The target was a group 1 glycosyl transferase from Thiomonas, and the sequence used may represent only one domain of it. The binder was a 123-residue nanobody, and its site spanned a strand edge, a nearby helical face and the adjoining loops. Effects on binding were predictions drawn from modelled interfaces, so neither the structures nor the outcomes were measured.

Target sequence: MPHADADSPLVVHMIDELPRDGAEMLLLDLMRHREPGFRYAVVCIIRGGPLEEEFARIGIPVIIFGRRGKLDVSLVLRLASWLRRNQAAIVHTHLFTADTYGRLGDRRT

Starting nanobody: QVQLVETGGGLVQAGGSLRLSCAASGSTFGFLTMGWFRQAPGKEREFVATINVNDGSTYYADSVKGRFTISRDNGKNMVYLQMHSLKPEDTAIYYCAATYIDQALSESEFKYWGQGTQVTVSS

Backbone model:
Amino acid sequence: MPHADADSPLVVHMIDELPRDGAEMLLLDLMRHREPGFRYAVVCIIRGGPLEEEFARIGIPVIIFGRRGKLDVSLVLRLASWLRRNQAAIVHTHLFTADTYGRLGDRRT
Amino acid sequence: QVQLVETGGGLVQAGGSLRLSCAASGSTFGFLTMGWFRQAPGKEREFVATINVNDGSTYYADSVKGRFTISRDNGKNMVYLQMHSLKPEDTAIYYCAATYIDQALSESEFKYWGQGTQVTVSS
Repeated sequence: MPHADADSPLVVHMIDELPRDGAEMLLLDLMRHREPGFRYAVVCIIRGGPLEEEFARIGIPVIIFGRRGKLDVSLVLRLASWLRRNQAAIVHTHLFTADTYGRLGDRRT
Repeated sequence: QVQLVETGGGLVQAGGSLRLSCAASGSTFGFLTMGWFRQAPGKEREFVATINVNDGSTYYADSVKGRFTISRDNGKNMVYLQMHSLKPEDTAIYYCAATYIDQALSESEFKYWGQGTQVTVSS
């Protein structure tokens, strides 16, 4: 069975939050059937949610930056630092707020 | 798969010093917040100190401010707690904790925990 190791490229899925809702459930299903040979992480920009447990159960770490649903410049810098430190190869953005932060953070890596 | 291992606990006389270390392994991503909590016998586990990895900012419980210093090793998932001027009321099991939540402070925000190391301060 193919599997990822520490040197595999990192794919980051960026999303606002993780409620049990249509878009977030689709992301979970995508991760359940993810391509082998990559490492994966989910990054929440606004807050986490109940799906955190489901992602953990399938081995996908959930990284949470936003604490109060607020966007600010310091979050952009901290996100960029995290992406760079973890050598994110691909950043997929989902929903409006996450798409904006992903593009801004990615430019700095 | 993630493991946090504390070392450096022990018995020390009041006024003495100890340095606790915590090694994190099994993580493919750097944590965003690491810290120390402690639990004295018969009491709730309480916050001691945290460090935010991205900006280096630190936070301390009022009871340890000025006596304890939290720090981390560059490029490694290592965190330290330098303790000075120890008092008998500092006696507790000290737990290393880590999380992928940015700027975490409360116990419930920390997802990964060590088994703890005993610090005993005698008078």

Numbering ran sequentially along each chain, without an antibody numbering scheme. At the start, the nanobody's CDR1 placed F29 against target L10, A41, P61, W82 and N86, and L32 against target I63, F65 and W82. In CDR2, N54 hydrogen-bonded to target R78 and R85. In CDR3, Y100 and D102 formed backbone hydrogen bonds with target I64, while D102, E109 and K111 made salt bridges to target R78, R67 and E52, respectively. Each round mutated the best nanobody so far, called the template.

Round 1 introduced F29L/L32P into CDR1, and predicted affinity rose sharply. The smaller L29 kept the contacts with target L10, P61, W82 and N86, giving up only A41. P32 withdrew from target F65 and W82 and merely grazed I63. Nearby, binder T28 gained packing and a backbone hydrogen bond with target R39, while binder N54 traded its hydrogen bond to target R78 for packing. Leucine may have fitted better, or proline may have stiffened the loop, but this round could not separate them. The double mutant became the template.

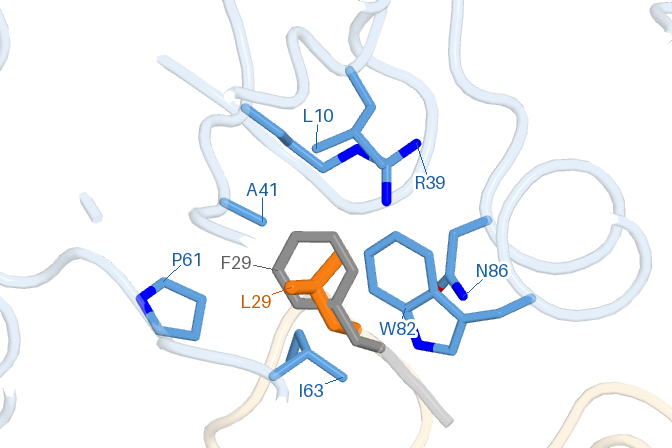
F29L among target L10, P61, W82 and N86, with the old side chain in gray, the new one in orange and target residues in blue. In every panel, a dashed line is a polar contact in that particular model; the text counts only contacts that most of the models share.

With N54L/D102Y in round 2, predicted affinity fell steeply. In CDR2, L54 added packing on target F65 but lost the backbone hydrogen bond to S81. In CDR3, Y102 still paired with target I64, but replaced the salt bridge to R78 with packing and a hydrogen bond. Binder D55 and Q103 also left that arginine. Losing polar partners on this charged face plausibly outweighed the added packing, and both mutations were dropped.

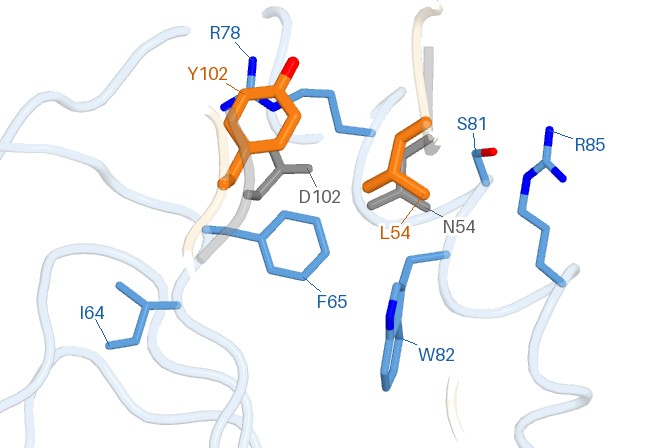
N54L/D102Y near target F65, R78, S81 and W82.

Round 3 tested Q103G in CDR3 and left predicted affinity about level. The glutamine had rested on target R78, whereas glycine made a backbone hydrogen bond to target R67. Either the exchange was even or neither contact mattered much. The template kept Q103.

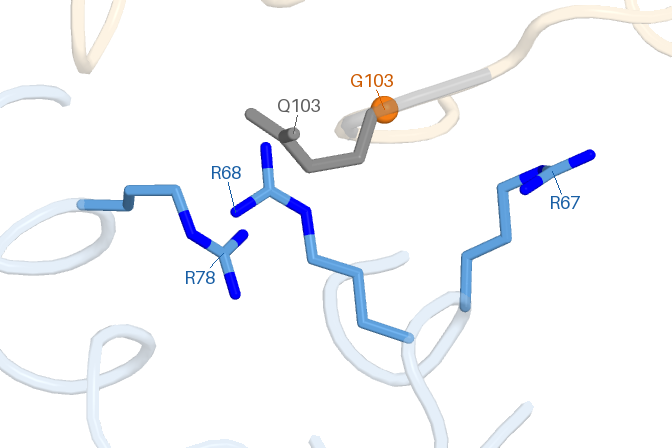
Q103G beside target R67, R68 and R78.

S106N, also in CDR3, made no appreciable difference to predicted affinity in round 4. Serine had no stable contact and asparagine only brushed target R67, suggesting a position on the margin of the interface. It was not adopted.

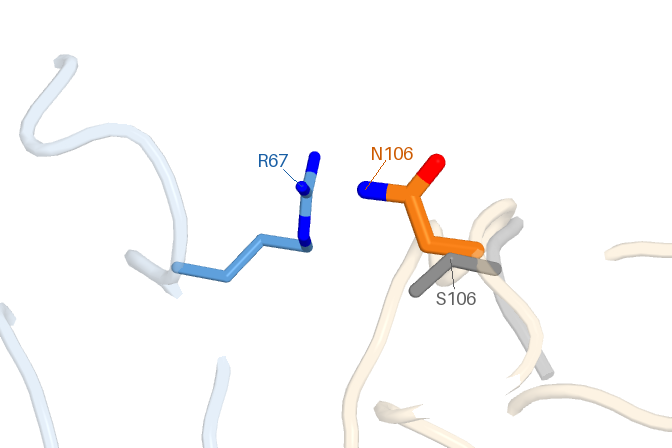
S106N and target R67.

Round 5 combined G30D/N54K, and predicted affinity fell. In CDR1, D30 kept glycine's backbone hydrogen bond to target N86, added one to W82 and formed a salt bridge with R85. K54, however, lost its packing on target W82 and its hydrogen bond to S81. Binder D55 left target R78, although binder Q103 gained a hydrogen bond there. A lysine near target R78 and R85 was the likelier liability, but neither mutation was isolated, and neither was kept.

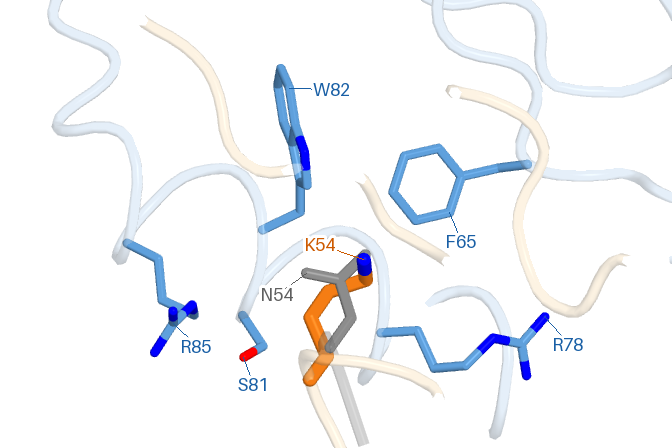
N54K near target R78, S81, W82 and R85.

Predicted affinity also declined with L29V/D102F in round 6. Of leucine's partners on the target, the shorter V29 retained only P61. F102 packed on target I63, F65 and W82 and still paired with I64, but could not form the salt bridge to R78. Binder V53 and N54 lost contacts with the target helix as well. Poorer reach at 29 and lost charge at 102 could both have contributed, and the template stood.

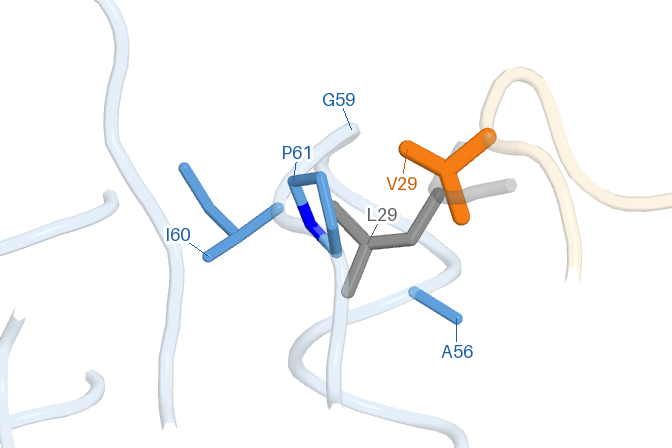
L29V near target A56, G59, I60 and P61, with the old binder superimposed on the new pose.

Round 7 brought L29N/Q103W and a large fall in predicted affinity. The variant could not be placed reliably on the target, so there were no new contacts to interpret. Asparagine might have suited leucine's largely nonpolar niche poorly, or tryptophan might have crowded target R78. Both were discarded.

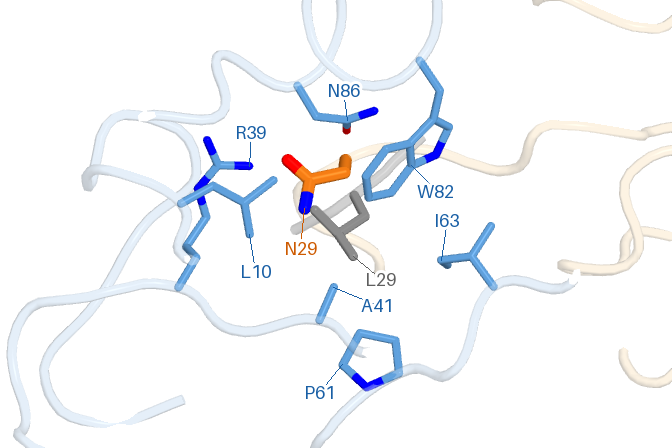
L29N near target L10, P61, W82 and N86, with the variant overlaid on the earlier design's pose.

In round 8, D102V alone lowered predicted affinity. Valine preserved the backbone hydrogen bond to target I64 and the packing on F65, but removed the salt bridge to R78. Further away, binder T28, G30 and V53 lost contacts with target R39, N86 and R85, respectively. Together with the tyrosine and phenylalanine variants, this suggested that the acid helped seat the whole nanobody. D102 stayed.

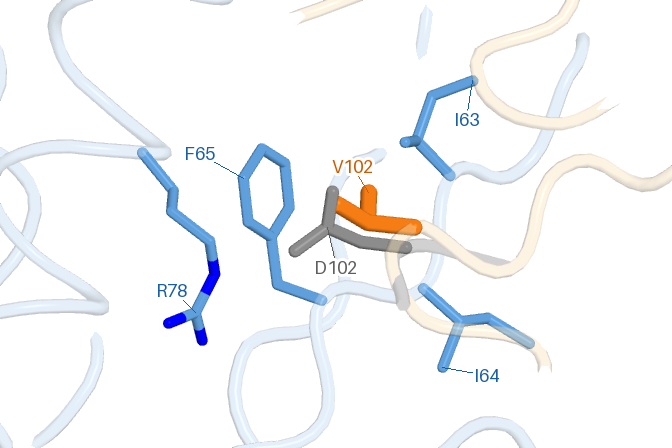
D102V beside target I63, I64, F65 and R78.

L29R/Y59I followed in round 9, where predicted affinity dropped heavily. No dependable binding pose emerged. Binder Y59, in CDR2, had made no lasting contact, so a charge in leucine's place against target L10, P61 and W82 seemed the more probable cause, although isoleucine could have disturbed the nanobody itself. The pair was set aside.

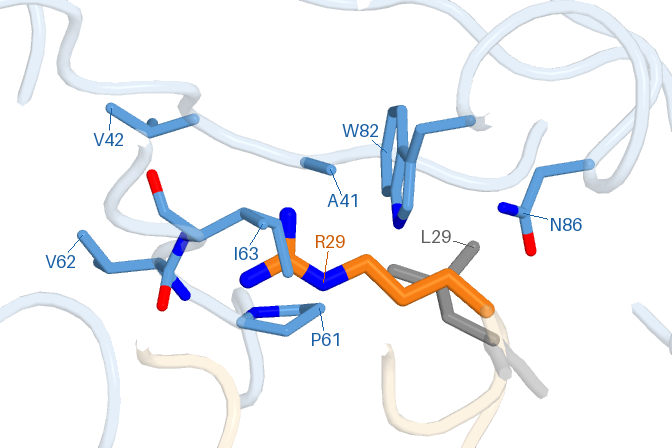
L29R near target A41, P61, W82 and N86, with the variant overlaid on the earlier design's pose.

Round 10 tried Y59F, and predicted affinity was essentially unchanged. Neither ring made steady contact with the target, so the hydroxyl appeared to contribute little. The template retained tyrosine.

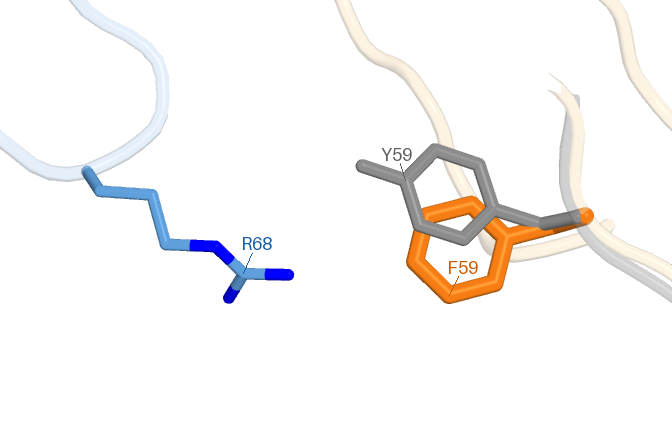
Y59F and target R68.

When round 11 paired L29F/Q103G, predicted affinity went down. F29 regained target A41 on top of all leucine's contacts, while G103 had no consistent partner. Because Q103G alone had been neutral, phenylalanine was the likely cause. Touching more of the target evidently did not mean fitting it better, and L29 remained.

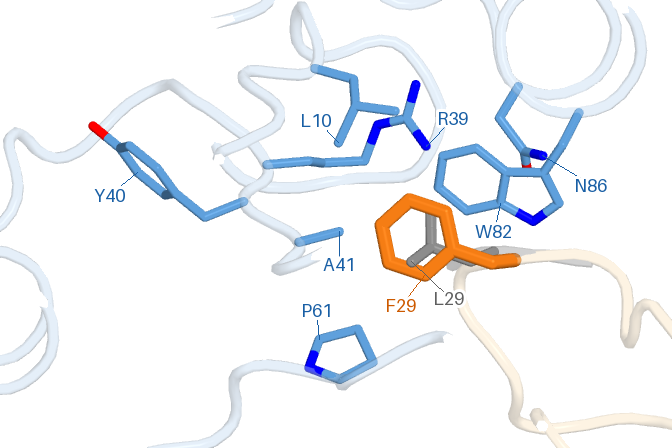
L29F among target L10, A41, P61, W82 and N86.

Round 12 made P32W/I101K, and predicted affinity plunged. Binder P32 had lightly touched target I63, and I101 in CDR3 had packed on target I64, but the variant yielded no trustworthy pose. Tryptophan could have overfilled the space or altered CDR1, and lysine could have been repelled by target R67. Neither explanation was tested separately, and neither mutation was carried forward.

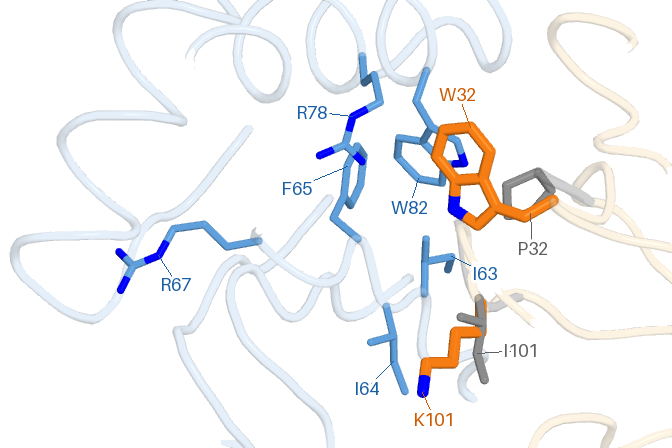
P32W/I101K near target I63, I64, F65 and R67.

With G30S in round 13, predicted affinity rose. Glycine had offered just a backbone hydrogen bond to target N86. Serine kept it, added another to W82, packed on R85 and hydrogen-bonded to N86 through its side chain. A small polar residue seemed well suited to this end of the helix. Aspartate had made similar backbone bonds, but its effect had been confounded by N54K. G30S joined the template.

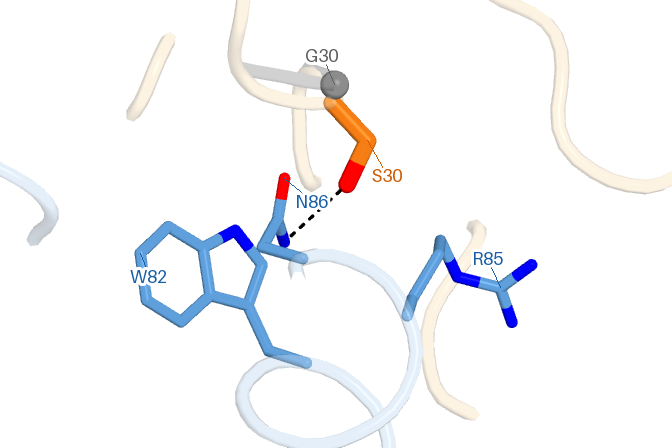
G30S beside target W82, R85 and N86.

Round 14 applied N54E/Q103G, which raised predicted affinity. E54 kept asparagine's packing on target R78 and W82, hydrogen-bonded to S81 and the backbone of W82, and formed a salt bridge with R85. Binder V53 lost a backbone hydrogen bond to that arginine, and G103 only skimmed target R67 and R68. Since Q103G had been neutral on the earlier template, the gain probably came from glutamate, whose length and charge complemented the basic helix. Both mutations entered the template.

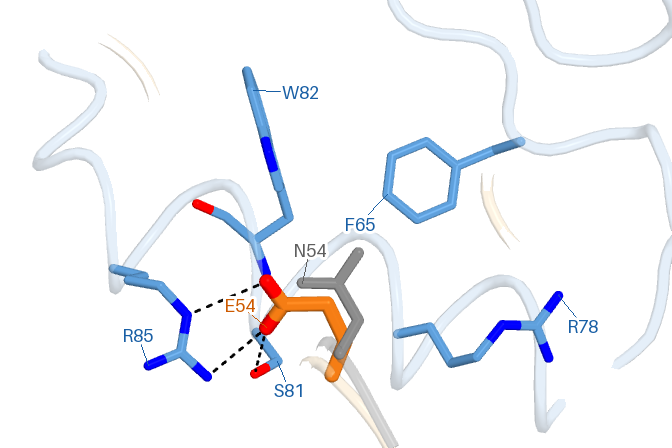
N54E among target R78, S81, W82 and R85.

Predicted affinity decreased in round 15 with I101L/A104T, both in CDR3. L101 still packed on target I64 but lost isoleucine's contact with R67, while T104, like alanine, scarcely reached R67. Isoleucine's branching may have suited this spot better, although threonine could not be ruled out as the cause. The template was unchanged.

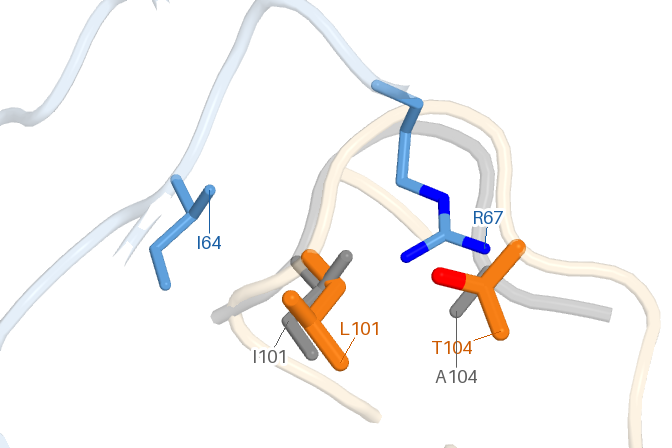
I101L/A104T near target I64 and R67.

Round 16 tested L29F/N52Q, and predicted affinity fell markedly. F29 added target R39, Y40 and A41 to leucine's contacts, while Q52 in CDR2 lost a faint contact with target R68. The contacts did not explain so large a fall. Phenylalanine had again accompanied a loss, but glutamine may have shared responsibility, and both were rejected.

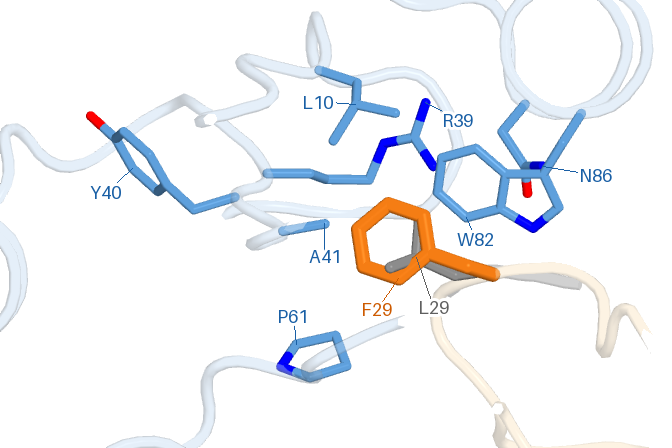
L29F among target L10, R39, Y40, A41, P61 and W82.

Y100M, in round 17, reduced predicted affinity. Methionine maintained the backbone pairing with target I64 and the packing on I63, but lost P61. Binder T28 also stopped packing on target R39, and a new backbone hydrogen bond from binder G103 to target R67 did not compensate. The broad ring probably covered this nonpolar patch better than a flexible chain, so Y100 stayed.

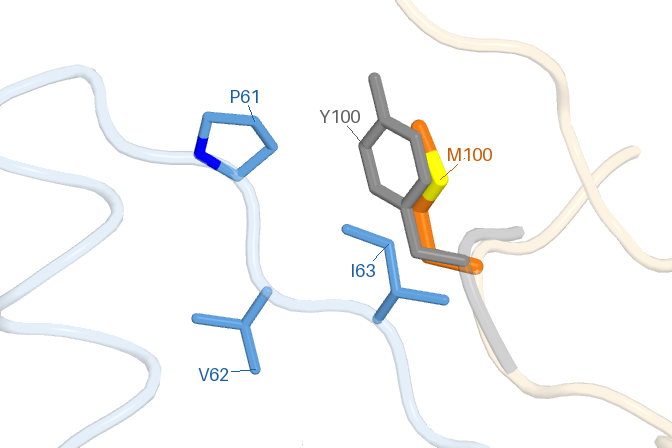
Y100M against target P61, V62 and I63.

In round 18, E109W sent predicted affinity down sharply. This CDR3 glutamate had formed a salt bridge with target R67, and the tryptophan variant had no convincing pose. Lost charge, added bulk or both could have been responsible. E109 was retained.

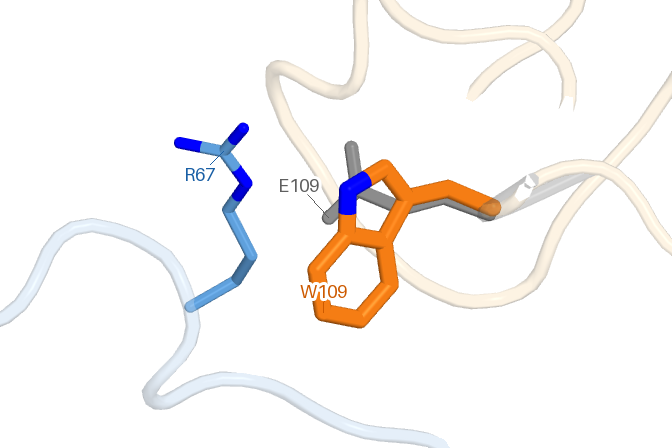
E109W and target R67, with the variant overlaid on the earlier design's pose.

Round 19 introduced E54R/Y100F, and predicted affinity fell a long way. R54 packed on target L77, R78 and S81, but lost glutamate's hydrogen bonds, its contact with W82 and the salt bridge to R85. Binder D55 again left target R78. F100 reproduced tyrosine's contacts, which pointed to the charge reversal as the main cause, in keeping with the lysine variant. Neither mutation was kept.

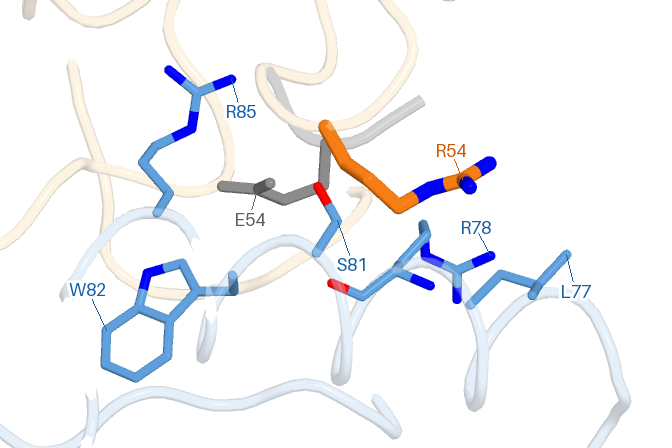
E54R near target L77, R78, S81, W82 and R85.

The best design overall was the round 14 template, carrying F29L/G30S/L32P/N54E/Q103G. Its interface was modelled with confidence, and its predicted affinity was far above that of the starting nanobody.

Final nanobody: QVQLVETGGGLVQAGGSLRLSCAASGSTLSFPTMGWFRQAPGKEREFVATINVEDGSTYYADSVKGRFTISRDNGKNMVYLQMHSLKPEDTAIYYCAATYIDGALSESEFKYWGQGTQVTVSS

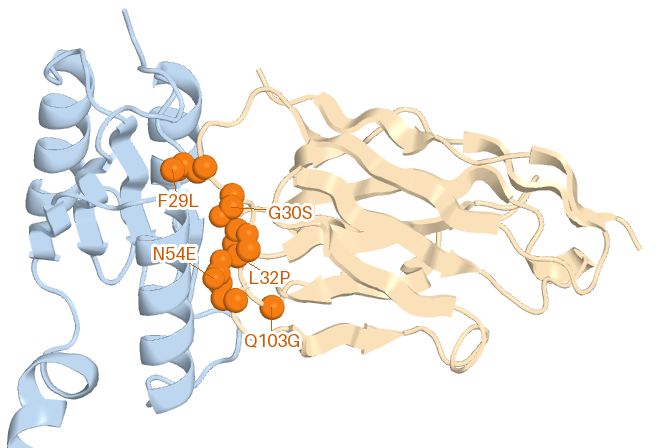
The final complex, with the target in pale blue, the nanobody in pale orange and side chains that differ from the start as orange spheres.

For this target, the predictions favored a well-fitted nonpolar contact in CDR1, backbone pairing along the strand edge and acids facing the arginines. Binder position 29 did best with leucine against target L10, P61 and W82, and position 30 with a small hydrogen-bonding serine beside target N86. Proline at 32 belonged to the best design but was never isolated. Along the strand, the preferred residues were an aromatic at binder 100, covering target P61 and I63, and isoleucine at 101, against target I64 and R67.

The favored acids were binder E54 facing target R85, D102 facing R78 and R68, and E109 facing R67. Binder D55 with target R68 and binder K111 with target E52 supplied further salt bridges, though neither was mutated. Modest changes at binder 59, 103 and 106 mattered little. The predictions argued against positive charge at binder 54 or 101, loss of the acids at 102 or 109, and shorter, polar or aromatic replacements for L29, although several of these were seen only in double mutants. Matching size and charge appeared to count for more than adding contacts.